# Nanobody mutations at the surface of an Aliarcobacter butzleri integrase

A histidine marks the point where a helix gives way to a loop in the target, a site-specific integrase from Aliarcobacter butzleri. All three binding loops (CDRs) of the starting nanobody reach it. Every structure here is a model, and every effect on binding is predicted by scoring those models rather than measured.

Target sequence: MKKKKFTKIRENITEVEYQKLLIYLNGKEDLTTNTKNNLRKTFILLFFTGMRVNEVKQLKIKDINIIFEKEELIIVTHKTRKERKLFFSKEAIKQIKKHFVFDDNSKDEDFIITTKGNPLKTPNSSTFIAKVNSFIQEVLGHRYSSHSFRAE

Starting nanobody: QVQLVETGGGLVQAGGSLRLSCVASGGTSNIFIMGWFRQAPGKERDFVAGILVVFGVTYYQDSVKGRFTISRDNAKNTVYLQMNSLKPEDTAVYYCKAERPSRLGGGGPGEVWGRGTLVTVSS

A model of the two together, with the target as the first chain:
């Protein structure tokens, strides 16, 4: 009997590599709790959605609700002001829901990726992207980096 | 609130075996990852083994591969560490760790640690 694969939009990170990132993150003791939470959320969302790291960083609770309800999300890039429409399978959403607890006290404008747990603040984009890439390289090796998480 | 209780530590001669247990209580059974860590006197706490509960995938630090086995009883919210071919270098306090699913929009940690159980391996 073949193991059923998770639905994946991006092809650069395999299921085994994704699982390795999560297990190694669990074992890291030299990162703050907030940093570990941000990285975990990011890897889960990247694996199931095909979003870019900077797009994940900008997500708010209202965006997650739209994804869960409509199975799609429209993202507007600051650089070009162009819309980017993403589609999500029901299986991908089911898998995302397994990895997240929905907090009834969260507000629509709260960020998913926060600075020191403050829902109104999100980290600097270049700093956060660097943390993501550094952790990926530590776990998977130097050949793994921004080619999996580059914009566009 | 989730609490973790480790049992099964003790004194054993080199080459012997021990089985550690970690029982989770006080919450739903939606724990995402469970793992074992150890801390020898004067050293940093080290990862030993982990299990992705949803997928059943296990991972081991190289020094324990082939000797230690992590497993989980989903019905009992219990994780085990079977330790075989024990060496004096395995002497440490062994801690269980559980991670719950991440909170969306939340700041609080999803991590819970047990108090630890002492394993002493004599030569």
């Amino acid at each position: 009997m073949k193991k059923k694969k998770f639905t994946k939009i991006r092809e650069n990170i395999t299921e085994v590599e994704y699982q390795k990132l999560l297990i190694y993150l669990n074992g890291k003791e030299d990162l703050t709790t907030n940093t570990k939470n941000n990285l975990r959320k990011t890897f889960i969302l990247l694996f199931f959605t095909g979003m870019r790291v900077n797009e994940v960083k900008q997500l708010k609770i209202k965006d997650i609700n739209i994804i869960f309800e409509k199975e799609e999300l429209i993202i507007v890039t600051h650089k070009t002001r162009k819309e980017r429409k993403l589609f999500f399978s029901k299986e991908a959403i089911k898998q995302i829901k397994k990895h997240f607890v929905f907090d009834d006290n969260s507000k629509d404008e709260d960020f998913i990726i926060t600075t020191k747990g403050n829902p109104l603040k999100t980290p600097n984009s270049s700093t956060f992207i660097a943390k993501v890439n550094s952790f990926i390289q530590e776990v998977l090796g130097h050949r793994y980096s921004s080619h999996s998480f580059r914009a566009e | 609130q989730v609490q973790l209780v480790e049992t099964g530590g003790g004194l054993v001669q080199a080459g012997g075996s021990l089985r550690l247990s970690c029982v989770a209580s006080g919450g739903t059974s939606n724990i995402f990852i469970m793992g074992w860590f150890r801390q020898a006197p004067g050293k940093e706490r080290d990862f030993v083994a982990g299990i992705l509960v949803v997928f059943g995938v296990t991972y081991y630090q190289d020094s324990v591969k082939g000797r230690f086995t992590i497993s989980r009883d989903n019905a009992k919210n219990t994780v085990y560490l079977q330790m075989n071919s024990l060496k004096p270098e395995d002497t440490a306090v062994y801690y269980c760790k559980a991670e719950r699913p991440s909170r969306l929009g939340g700041g609080g940690p999803g991590e819970v640690w047990g108090r630890g159980t002492l394993v002493t391996v004599s030569s």

Residues are numbered sequentially along each chain, not by an antibody scheme. Each round mutates the parent sequence, meaning the best design so far, and is compared with it.

## Round 1: F55Y

With F55Y in CDR2, the design scores above the starting nanobody and becomes the parent sequence. The binder's Phe55 rests against target Gln19 and His99. Tyrosine keeps the Gln19 contact, reaches target Tyr18 and forms a hydrogen bond to His99. The added hydroxyl probably helps because these neighbours offer polar partners as well as surfaces for a ring.

Elsewhere, binder Lys97 gains a hydrogen bond to target Asn26, while binder Ile33 and Tyr59 lose touch with target Leu22 and Lys20, respectively.

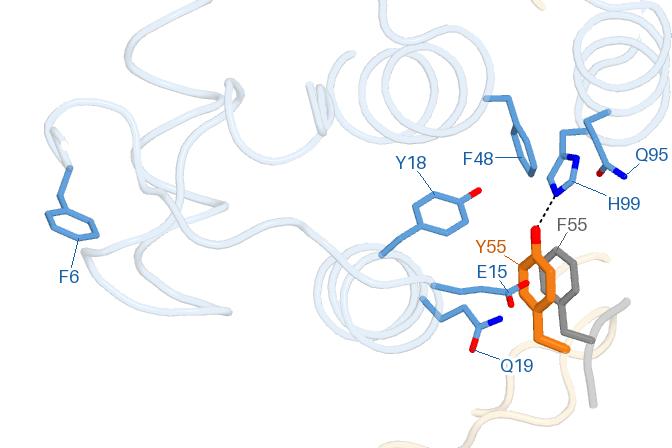
F55Y, with the old side chain in gray, the new one in orange and target residues, including Tyr18, Gln19 and His99, in blue. The close-ups each come from a single predicted structure, whose polar contacts are dashed; only those that persist from model to model count as bonds in the text.

## Round 2: Y55R and L104E

Combining Y55R with L104E in CDR3 scores far below the parent sequence, and both are dropped. In the parent, binder Leu104 nestles among target Ile64, Phe100, Phe102 and Ile112, with its backbone hydrogen-bonded to target Val101 and Lys41.

The variant cannot be placed reliably, so its contacts are unknown. A carboxylate plausibly suits that hydrophobic patch poorly, and arginine removes the ring at binder position 55, but the two effects cannot be separated.

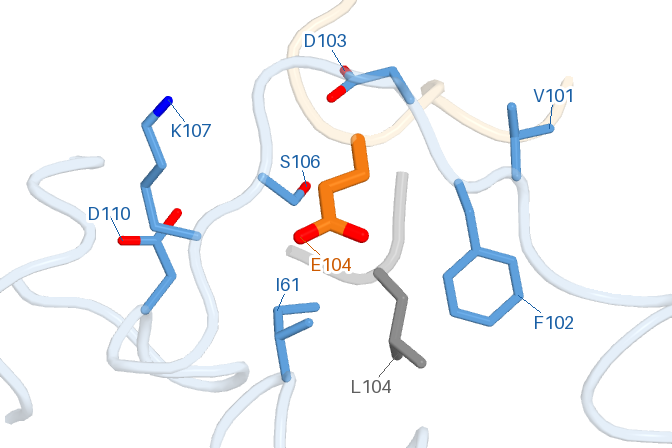
L104E, with the variant laid onto the earlier design's pose, near target Ile61, Val101, Phe102 and Asp103.

## Round 3: L104Q

On its own, L104Q is computed to be highly unfavorable, so leucine stays. Again the model gives no trustworthy arrangement of the complex. Glutamine is uncharged and near leucine in size, which suggests that polarity alone is enough to spoil the fit against target Phe100, Phe102 and Ile112.

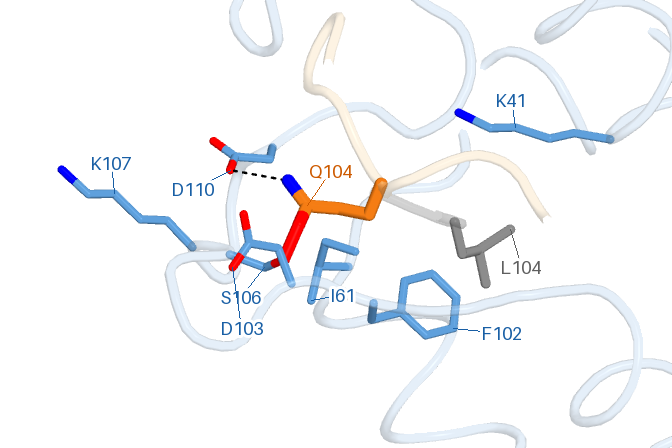
L104Q with target Lys41, Ile61, Phe102 and Asp103.

## Round 4: Y55F and R103V

The modelled interaction gets weaker when Y55F is paired with R103V in CDR3, and neither is kept. Binder Phe55 holds on to target Gln19 but loses the Tyr18 contact and the His99 hydrogen bond. Binder Val103 still touches target Asp103, though it cannot form arginine's salt bridge. Undoing the first round's mutation could account for the decline, so valine's share is uncertain.

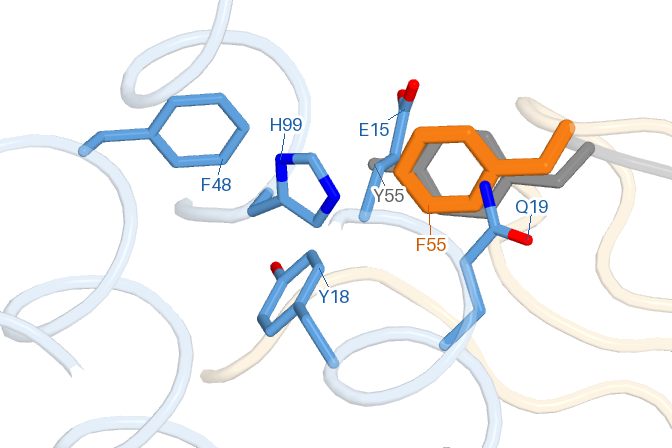
Y55F beside target Tyr18, Gln19 and His99.

## Round 5: G50T and E99S

A variant carrying G50T in CDR2 and E99S in CDR3 is predicted to bind far more weakly and is set aside. In the parent sequence, binder Gly50 only grazes target Ile23, while binder Glu99 forms a salt bridge with target Arg40.

No dependable pose emerges for the variant. Serine removes the negative charge, and threonine may crowd a spot that suits glycine. Either or both could be responsible.

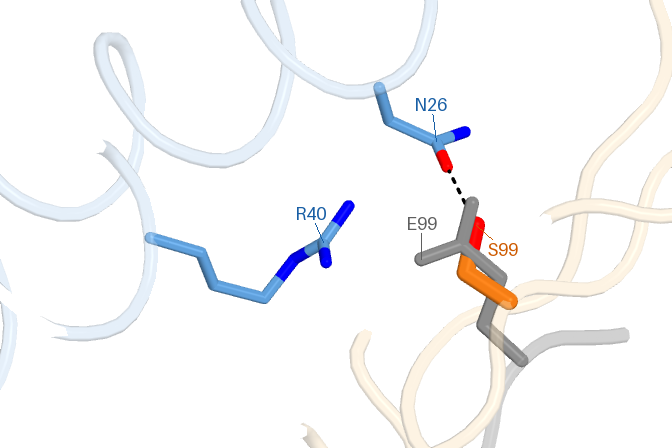
E99S with target Asn26 and Arg40.

## Round 6: V54I

V54I in CDR2 is computed to be favorable and joins Tyr55 in the parent sequence. Binder Val54 hardly reaches target Lys98, whereas isoleucine lies against both Lys98 and His99. The extra carbon appears to close a small gap at the end of this target helix without disturbing other contacts.

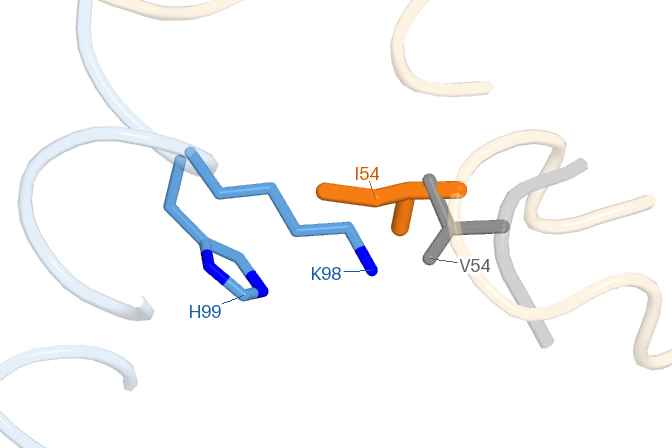
V54I next to target Lys98 and His99.

## Round 7: R103S

R103S scores about level with the parent sequence, which keeps its arginine. Serine preserves the backbone hydrogen bond to target Lys41 but gives up the contact with target Val101 and the salt bridge to target Asp103. Binder Ser102 also parts from target Phe100. The salt bridge seems to add little, perhaps because water competes for both charges.

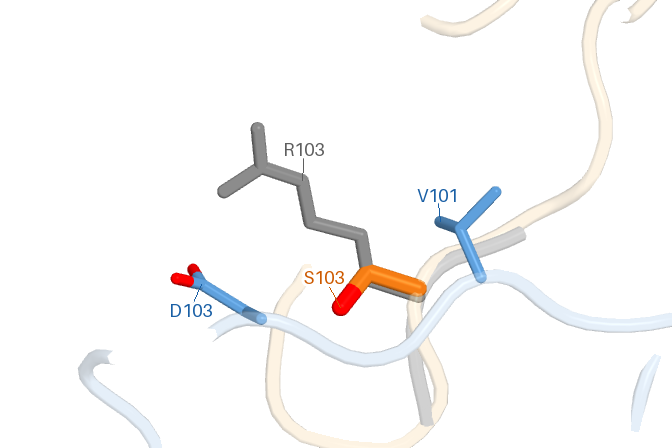
R103S near target Val101 and Asp103.

## Round 8: L52D

The modelled interaction is essentially unchanged by L52D in CDR2, and the mutation is not adopted. Binder Leu52 spans target Gln19, Leu22 and Ile23, while aspartate meets only Gln19.

Binder Tyr55 picks up a hydrogen bond to target Glu15, and binder Val57 reaches target Val16, but links to target Lys98, Asp103 and Lys41 are lost. The gains may offset the losses, although the contacts do not clearly explain why a charge is tolerated here.

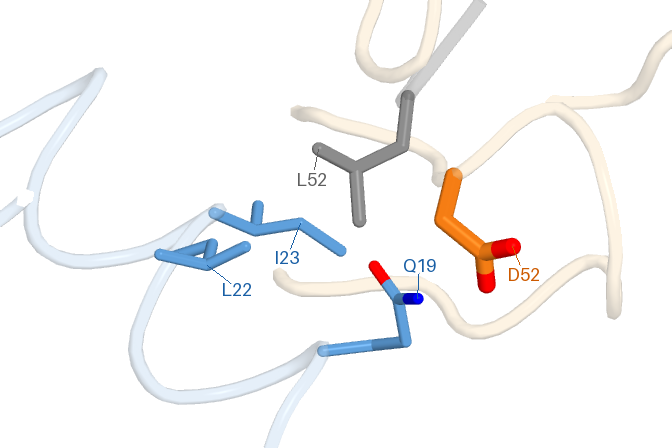
L52D facing target Gln19, Leu22 and Ile23.

## Round 9: Y55L

Y55L scores far below the parent sequence, so tyrosine is retained. In the parent, binder Tyr55 lies against target Tyr18, Gln19 and His99 and hydrogen-bonds to both Tyr18 and His99. Leucine keeps only Gln19, and the neighbouring binder Ile54 loses target Lys98. New contacts elsewhere with target Ile23 and Thr33 do not make up the difference. Hydrophobicity alone seems insufficient at a position where a ring can carry a hydroxyl to polar partners.

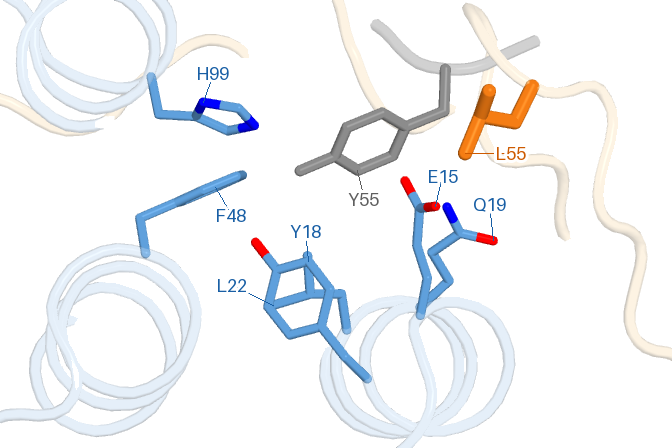
Y55L among target Tyr18, Gln19, Leu22 and His99.

## Round 10: S102P and G108D

With S102P and G108D, both in CDR3, the nanobody is predicted to bind more tightly, and the pair enters the parent sequence. Binder Pro102 trades serine's hydrogen bond to target Arg40 for packing against it. It retains the contacts with target Lys41 and Phe100 and the backbone pairing with target Val101, although binder Leu104 loses its backbone bond to Lys41.

Binder Gly108 merely brushes target Asn37, whereas aspartate sits against it and forms a hydrogen bond. Proline may stiffen the loop and aspartate may add a polar anchor, but neither is tested alone.

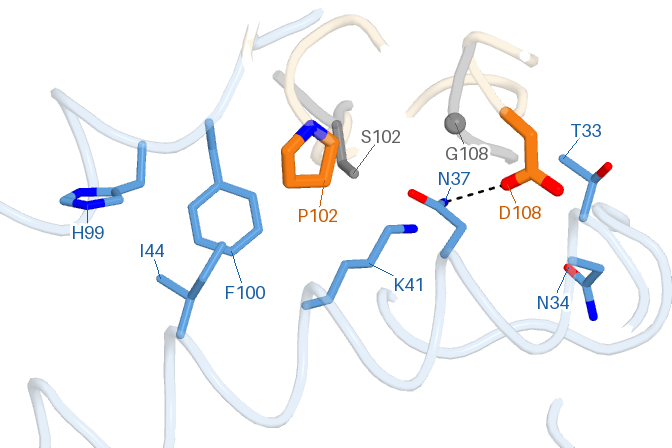
S102P and G108D with target Asn37, Lys41, Ile44 and Phe100.

## Round 11: Y55F and L104M

Together, Y55F and L104M are computed to be unfavorable and are not carried forward. Binder Phe55 again touches only target Gln19, lacking the hydroxyl that bonds to Tyr18 and His99. Binder Met104 stays in the hydrophobic patch and adds target Ile64, but loses a backbone hydrogen bond to target Asp103.

Given round 1, the missing hydroxyl is a likely contributor. Whether methionine helps or hurts remains open.

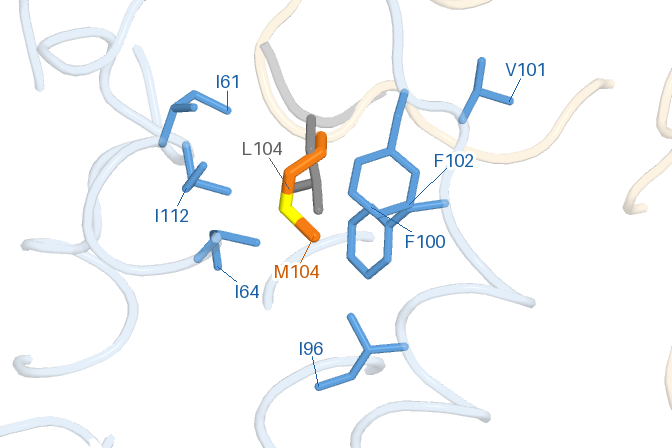
L104M among target Ile64, Phe100, Phe102 and Ile112.

## Round 12: P102Y

The modelled interaction gets much weaker with P102Y, and proline stays. Binder Tyr102 keeps the backbone pairing with target Val101, touches target Asn37 and hydrogen-bonds to target Arg40. It gives up proline's packing against target Lys41 and Phe100.

Serine and proline can both make those contacts, so the site probably suits a compact residue. Serine also bonds to Arg40, which suggests that this bond is not what sets the variants apart.

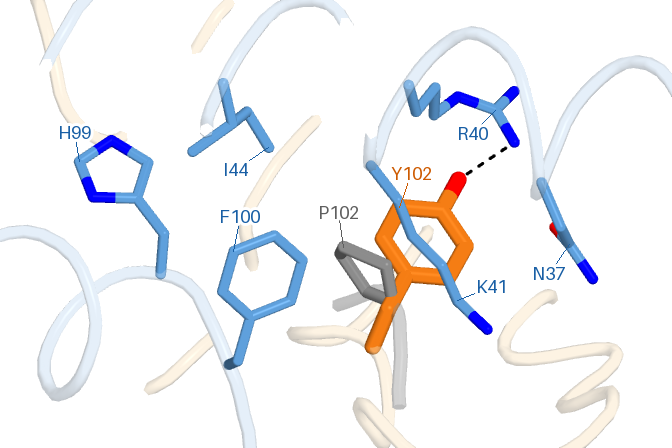
P102Y near target Asn37, Arg40, Lys41 and Phe100.

## Round 13: T58I

T58I in CDR2 is computed to be roughly neutral, leaving the parent sequence as it is. Binder Thr58 makes only glancing contact with target Ile23, and isoleucine finds no consistent partner. A salt bridge between binder Glu99 and target Lys36 disappears at no evident cost. Position 58 appears to lie outside the working interface.

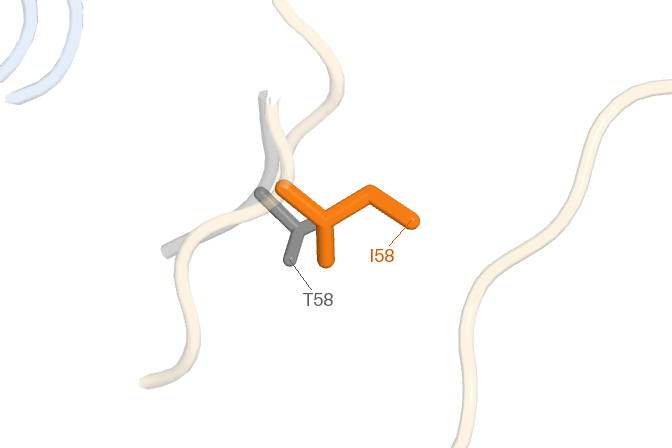
T58I, with no target residue close enough to be drawn.

## Round 14: L104R

The L104R variant is predicted to bind much more weakly and is discarded. Binder Arg104 still touches target Phe100 and Phe102 and finds a hydrogen bond to target Asn65. However, it loses target Ile112 and the backbone pairing with target Val101 and Asp103.

The disturbance spreads, as binder Pro102 leaves target Phe100, binder Phe32 leaves target Ile44, and binder Tyr55 loses its bond to target Tyr18. As with glutamine, a polar end group seems a poor match for this patch.

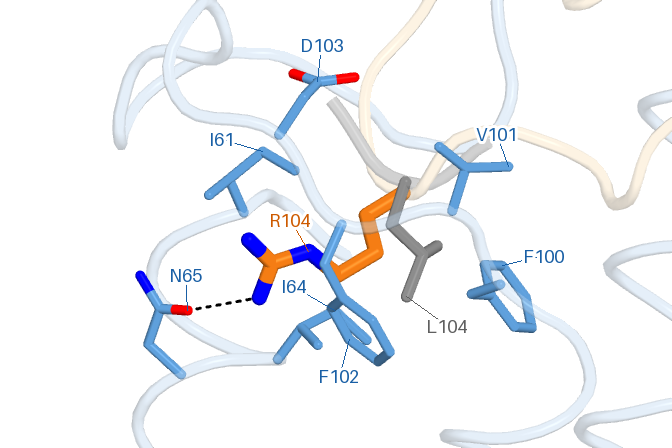
L104R with target Ile64, Asn65, Phe100 and Phe102.

## Round 15: P109L

P109L in CDR3 scores about the same as the parent sequence and is not taken up. Binder Pro109 sits at the fringe of target Asn37, and leucine makes no lasting contact with the target. The larger side chain presumably has nothing to rest against.

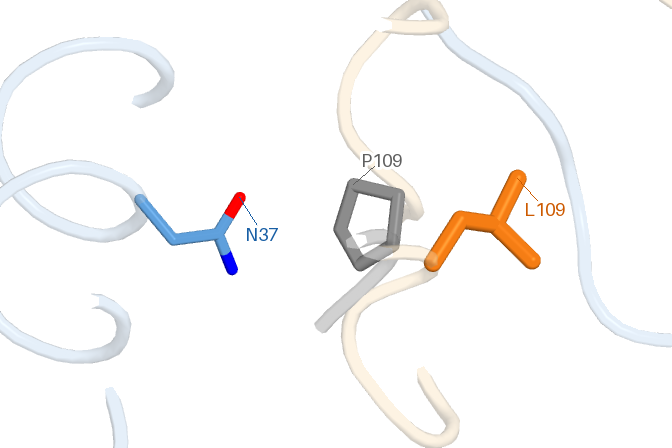
P109L beside target Asn37.

## The resulting design

The best design overall comes from round 10 and carries V54I, F55Y, S102P and G108D. It scores far above the starting nanobody, and its interface is predicted with moderate confidence.

Final sequence: QVQLVETGGGLVQAGGSLRLSCVASGGTSNIFIMGWFRQAPGKERDFVAGILVIYGVTYYQDSVKGRFTISRDNAKNTVYLQMNSLKPEDTAVYYCKAERPPRLGGGDPGEVWGRGTLVTVSS

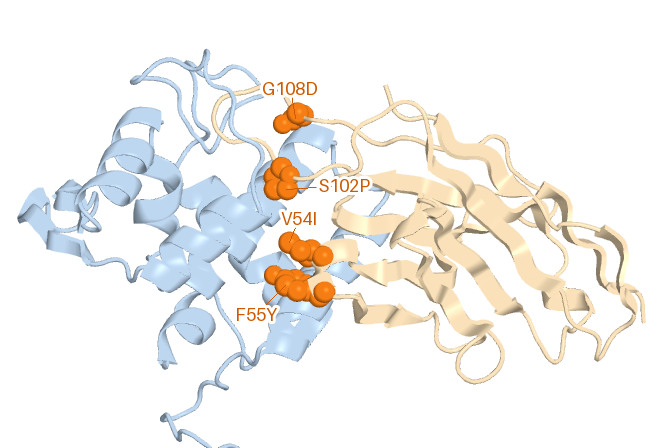
The whole final complex, with the target in pale blue, the binder in pale orange and the side chains that differ from the start as orange spheres.

## What this target wants from a binder

The predictions favor an interface anchored at binder positions 55 and 104. Tyrosine is preferred at 55, where its ring and hydroxyl engage target Tyr18, Gln19 and His99, with binder Ile54 alongside to reach target Lys98. Leucine is preferred at 104, against target Phe100, Phe102 and Ile112, while the CDR3 backbone pairs with that same target loop.

The models also favor the combination of a compact proline at binder position 102 and an aspartate at 108 facing target Asn37. Binder Gly50 and Glu99, the latter paired with target Arg40, are best left in place, though they are only tested together.

The predictions weigh against glutamine or a charged residue at binder position 104, a bulky ring at 102, and loss of the hydroxyl or ring at 55. Binder positions 52, 58, 103 and 109 each accept the single mutation tried with little computed change, making them the likeliest places to tolerate variation.